User: The target is a bacterial DUF2058 domain-containing protein.

Target sequence: MGNPFQDQLLKAGLVNKKQANKVKREKHLNRKQKKEDSSVQISSRAREEQAAQAERNRELNRKHAAEKLQREQKAQVKQLIEQNKLDRDDSGDPYHFVVQSKIERIFVSEEMTEQLSRGQLAIVKSGDGYEVVPAKVAQQIMSRDKNSVIAFHGSF

Starting binder: MKIKKKKKKSKKFKKLMEEFMKEMKKLMKAFEKEIEEAIKENEGDPEKIEEEIEKLFDEFEKALKNSVFRPYIYKFRKLLRELQ

A model of the two together, with the target as the first chain:
Amino acid sequence: MGNPFQDQLLKAGLVNKKQANKVKREKHLNRKQKKEDSSVQISSRAREEQAAQAERNRELNRKHAAEKLQREQKAQVKQLIEQNKLDRDDSGDPYHFVVQSKIERIFVSEEMTEQLSRGQLAIVKSGDGYEVVPAKVAQQIMSRDKNSVIAFHGSF
Amino acid sequence: MKIKKKKKKSKKFKKLMEEFMKEMKKLMKAFEKEIEEAIKENEGDPEKIEEEIEKLFDEFEKALKNSVFRPYIYKFRKLLRELQ
């Protein structure tokens, strides 16, 4: 009953059975771990997508509120300019200023040139053109839309 | 008290000079661009280029006087009176 051939077959069968069970357990554990890892990754990705969407929604709301405020302030500036713009002497002398690296000019009297230079008047942008307003009005415009005030020497 | 007043006046002079230099640079940069455009637009006509540049220098002188020197002369004079 101690047949060497039977011992070889038993050893080969035992080793194969032990290796097969070990491979089976490792496959099962790896498949379970991979399934659990994928479920965690899907849940984490869903939370990240919801957070990203919430941030996009908040940014859109901030953009819309800022656009509304900007329109309201520009309307107030337009009204301030229309109510307070001064008549200019088209036969007067040129008064120069720089806008976006270009030298622009309007025609004003010598008295207005002096008042502009002393900071009593200011130049503001109105549509495609320019208007002259008192220093107090320029300060009101500046508090609403700084970029509408082109030339103002009233603060030092 | 005198030390604080002297420091405040010195800081005001430096700030005013910085503003003046900024306005000067802004005007000079705009003038440079106008010169470049006049040369480009009149390429091949040296008499026309000279005429346009002469006009630009005349306008630049007026702009310097009224938009930079005149306002800042008033601001410097005001600051000097505060020193007395």

The structures and binding effects here, however plausible, are computed rather than measured.

Does the swap S67->R make this binder weaker?

Advisor: Yes, it is predicted to be far weaker. S67, in the binder's second helix, hydrogen-bonds to the backbone of target H96. With arginine, no reliable bound arrangement emerges, which suggests there is too little room for a long side chain. The starting design remains the reference.

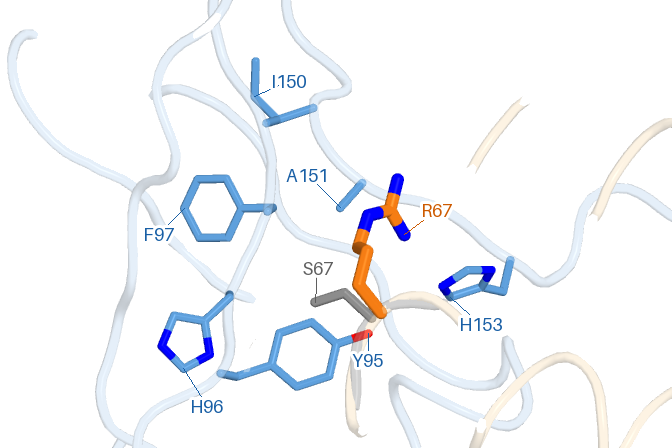
S67->R near target Y95, H96, F97 and H153, with the old side chain gray, the new one orange and target residues blue. Throughout, dashed lines are the polar contacts of just the one model drawn; only those that persist from model to model count as bonds in the text.

User: Would one expect the K62->N variant to bind less well than the reference?

Advisor: No, comparable binding is expected. In the second helix, K62 rests against target H96. Asparagine keeps that contact and adds hydrogen bonds to H96 and the target backbone at P94 and H96. These bring no clear gain here, so the swap is not kept.

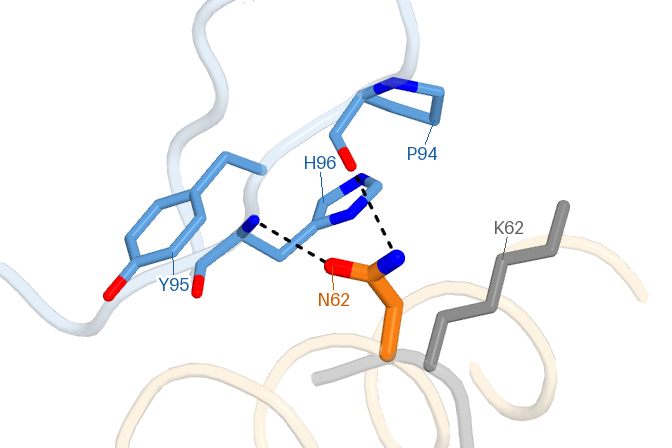
K62->N beside target P94, Y95 and H96.

User: Evaluate L16->A with R70->D: better, worse or equivalent?

Advisor: A worse binder, by prediction. Position 16, in the first helix, loses its contact with target F156, and position 70, in the second, loses salt bridges to target E110 and E114. Aspartate may be repelled by those glutamates, but either swap could be responsible.

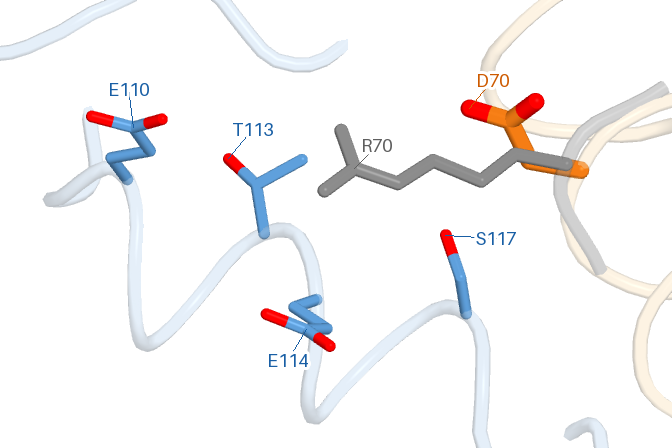
R70->D near target E110, T113, E114 and S117.

User: How does N66->K affect recognition of the target?

Advisor: Predicted recognition improves. In the second helix, N66 lies against target Y95. Lysine preserves this, reaches target T113 and forms a salt bridge with D93, while its backbone hydrogen-bonds to S117. Its length and charge plausibly both help. This variant becomes the reference.

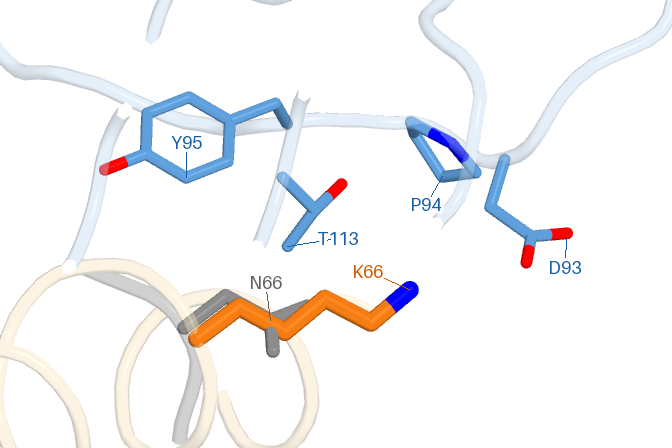
N66->K among target D93, P94, Y95 and T113.

User: Is R81->K predicted to improve on the reference?

Advisor: No, it is roughly equal and is not kept. Near the end of the second helix, neither side chain makes lasting contact with the target.

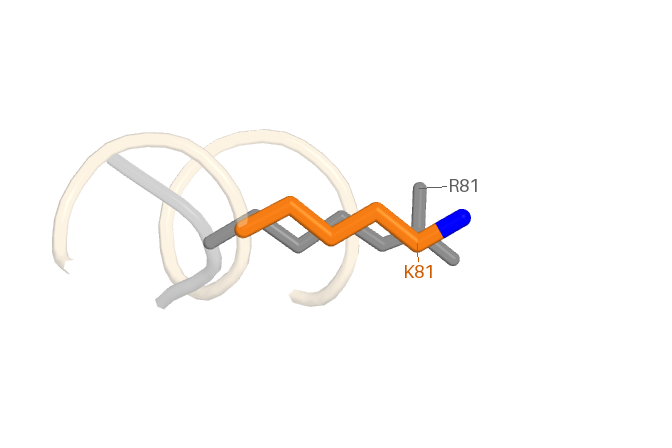
R81->K, with no target residue close enough to draw.

User: Do A30->T and P71->Q together weaken the binder?

Advisor: Yes, predicted binding is far weaker, with no dependable placement on the target. In the first helix, A30 nestles among target V98, S101, K102 and I103, while P71 in the second meets target S117 and H153. Threonine may crowd its site, or losing proline may reshape the helix; the pair cannot distinguish these.

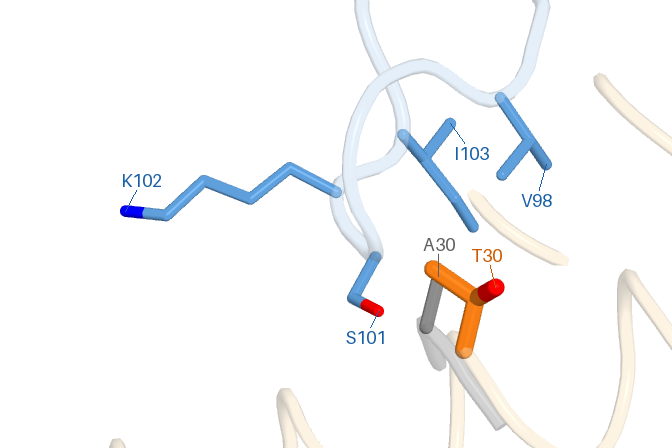
A30->T among target V98, S101, K102 and I103.

User: Should E59->F be expected to bind less well than the reference?

Advisor: Yes, much weaker binding is expected. E59, in the second helix, hydrogen-bonds to target H96 and pairs with target R105. Phenylalanine only grazes them, and binder K66 loses its salt bridge to D93. A bulky ring may fit this polar spot poorly.

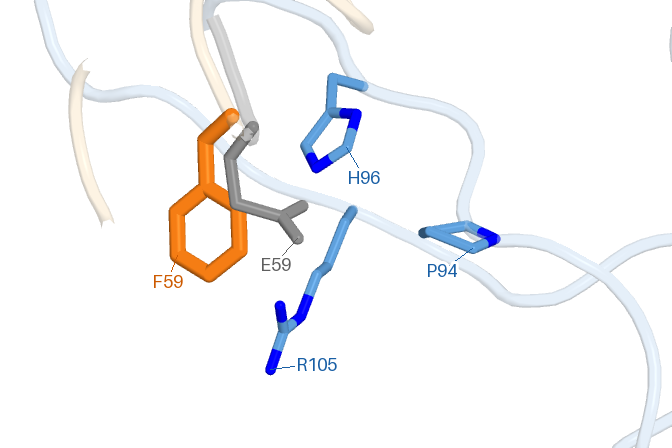
E59->F near target P94, H96 and R105.

User: Is L27->S with K78->S better, worse or equivalent?

Advisor: Worse, the predictions say. L27, in the first helix, covers target V98 and I103, whereas serine just brushes V98. In the second helix, position 78 loses contact with target F156. A small polar residue probably suits the hydrophobic patch badly, though neither swap is tested alone.

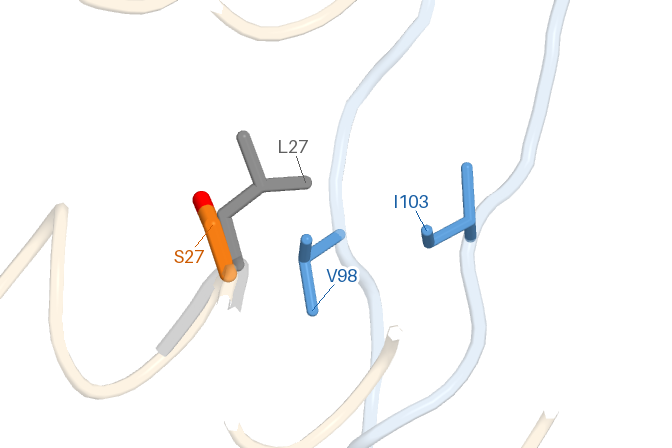
L27->S beside target V98 and I103.

User: What do K62->H and R70->Y do to recognition?

Advisor: Modelled recognition suffers greatly. Histidine still touches target H96, but tyrosine gives up the salt bridges to target E110 and E114. Binder E59 and Y74 also lose their hydrogen bonds to H96 and E114, respectively. The new rings may disturb their neighbours, though the blame cannot be divided.

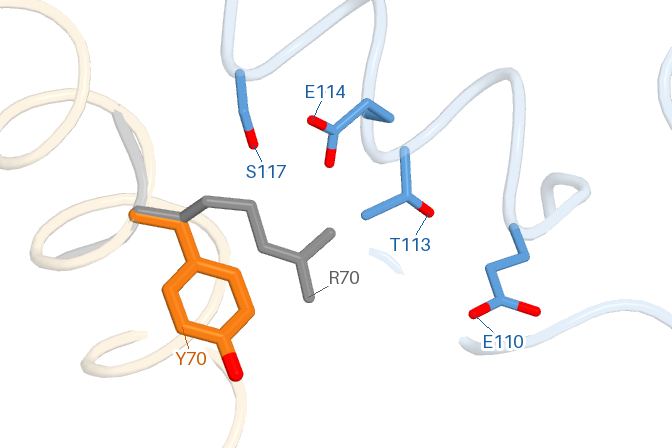
R70->Y near target E110, T113, E114 and S117.

User: Is A63->V with Y74->L a predicted improvement?

Advisor: No, a large step backward. Both second-helix positions keep their packing, 63 against target H96 and 74 against target S117 and R118. However, leucine cannot make tyrosine's hydrogen bond to E114, and binder R70 loses its bridge to E110 and sits near the like-charged R118. Valine's extra bulk might also contribute.

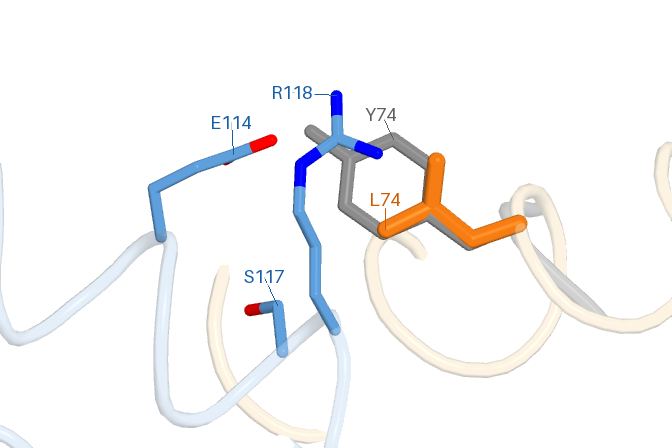
Y74->L beside target E114, S117 and R118.

User: Does K26->I with A63->N give a weaker binder?

Advisor: Yes, far weaker by prediction. Position 26, in the first helix, keeps target V98 and adds S101, while 63 stays against target H96, so the contacts do not explain the drop. Both variants that enlarge A63 fare badly, hinting at limited space, but each carries another swap.

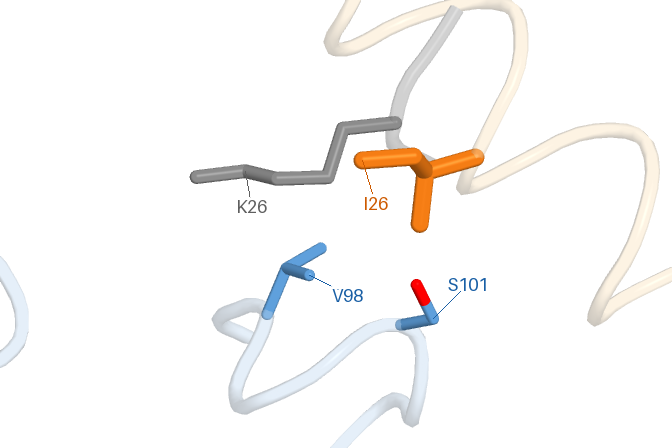
K26->I near target V98 and S101.

User: Would one anticipate poorer binding from E59->A with K62->N?

Advisor: No, better binding is predicted. Alanine gives up glutamate's polar contacts with target H96 and R105 and simply rests on H96. Asparagine adds hydrogen bonds to H96 and the target backbone at P94 and H96. Binder K66 trades its D93 salt bridge for hydrogen bonds to P94 and Y95.

Since K62->N alone is neutral in the starting design, the gain may come from A59, or from N62 working with A59 or K66. Both swaps enter the reference.

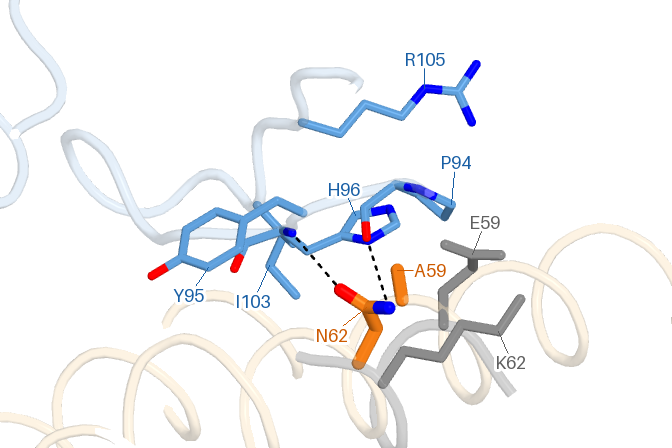
E59->A and K62->N near target P94, Y95, H96, I103 and R105.

User: Evaluate K33->N with E82->A: better, worse or equivalent?

Advisor: Equivalent in the predictions, so neither is kept. Position 33, in the first helix, only skims target S101 either way, and position 82, in the second, stays off the interface.

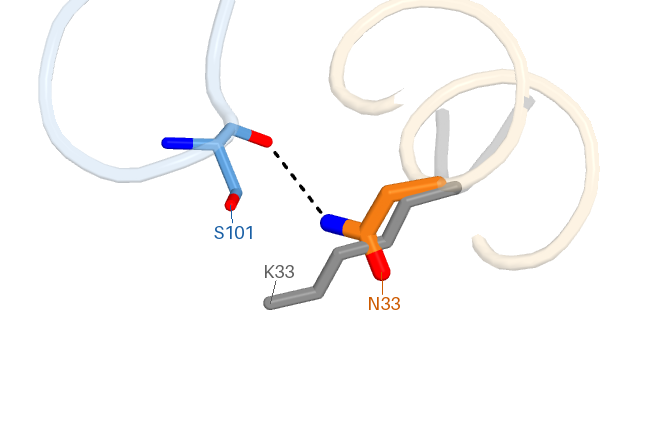
K33->N near target S101.

User: How does recognition respond to N62->R with K78->V?

Advisor: It is predicted to suffer. Arginine lies against target P94 and H96 without asparagine's hydrogen bonds, and binder K66 loses its bonds to P94 and Y95. Position 78 gives up only a faint touch on target F156, so the swap at 62 seems the likelier cause.

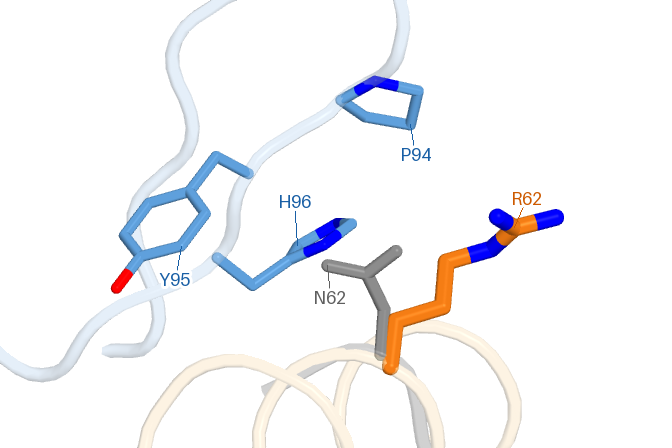
N62->R beside target P94, Y95 and H96.

User: Is S67->A with R70->A predicted to beat the reference?

Advisor: No, it is about equal, and the reference stands. A67 still fits against target Y95 and F97 but loses serine's bond to the H96 backbone, and A70 loses the salt bridges to target E110 and E114. These links appear dispensable here, so the earlier losses with D70 and Y70 may reflect the residues introduced or their partner swaps.

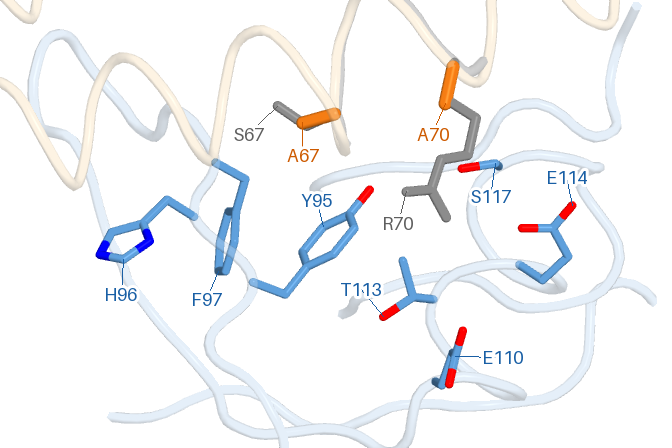
S67->A and R70->A near target Y95, H96, F97, E110 and E114.

User: Does I3->M weaken the binder?

Advisor: No, predicted binding is equivalent. At the start of the first helix, neither residue steadily engages the target, and I3 stays.

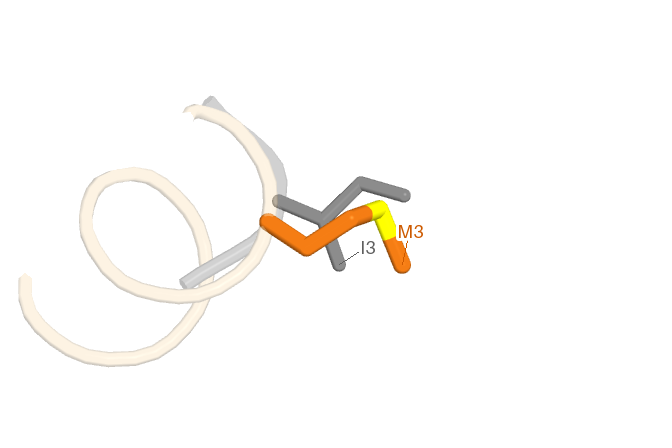
I3->M, with no target residue near enough to show.

User: Would K12->M with K15->M be expected to bind less well?

Advisor: No, similar binding is expected. Neither first-helix position holds a target contact before or after. A salt bridge appears between binder E37 and target K102 without evident benefit, and the reference is unchanged.

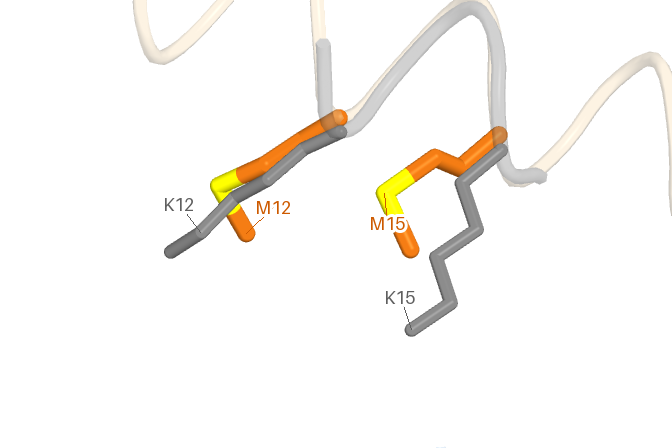
K12->M and K15->M, with no target residue within drawing range.

User: Is N62->A with Y74->F better, worse or equivalent?

Advisor: A worse binder, as computed. Alanine still touches target H96 but loses asparagine's hydrogen bonds, and binder K66 loses its hold on P94 and Y95. Phenylalanine lies against target E114, S117 and R118 but lacks the hydroxyl that bonds to E114. Either loss could matter.

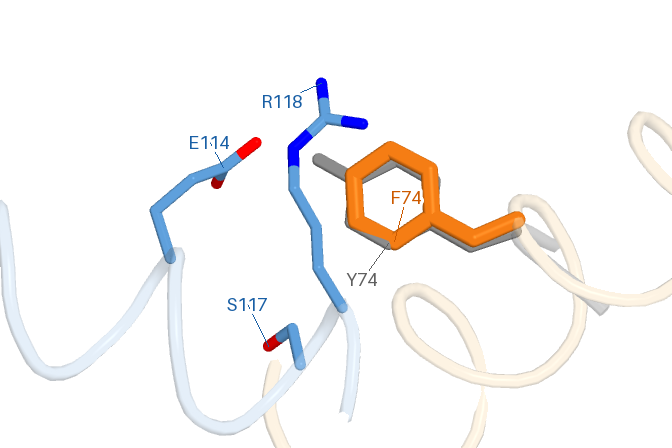
Y74->F beside target E114, S117 and R118.

User: Which design is best overall, and what does this target want from a binder?

Advisor: The best carries E59->A, K62->N and N66->K, and is predicted to bind far better than the start, with a confidently modelled interface.

Final binder: MKIKKKKKKSKKFKKLMEEFMKEMKKLMKAFEKEIEEAIKENEGDPEKIEEEIEKLFDAFENALKKSVFRPYIYKFRKLLRELQ

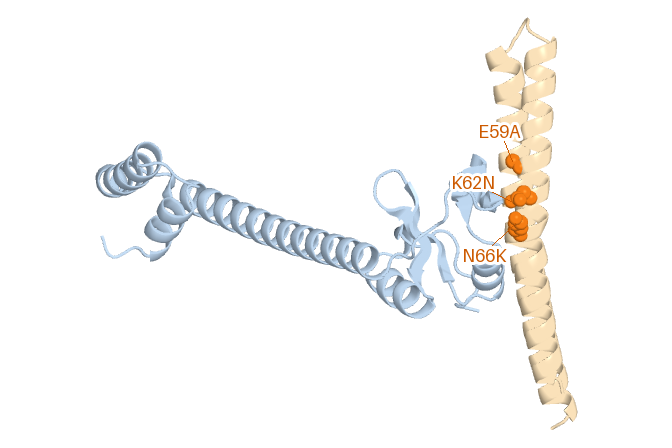
The final complex, with the target pale blue, the binder pale orange and the side chains changed from the start as orange spheres.

The predictions favor a second helix fitted closely to the target strand from P94 to F97. That means small residues at binder positions 59, 63 and 67, asparagine at 62 to hydrogen-bond with the strand's backbone, and lysine at 66 reaching across target Y95 and T113. They also favor keeping binder L27 and A30 against target V98 and its neighbours, and binder P71 and Y74 by target S117, although the evidence for these, as for A63, comes from paired swaps.

At binder position 70, arginine complements the target's glutamates, yet alanine is tolerated alongside A67; variants with aspartate or tyrosine there fare worse. The clearest things to avoid are phenylalanine at 59 and arginine at 67, probably for their bulk. Swaps away from the interface make little predicted difference.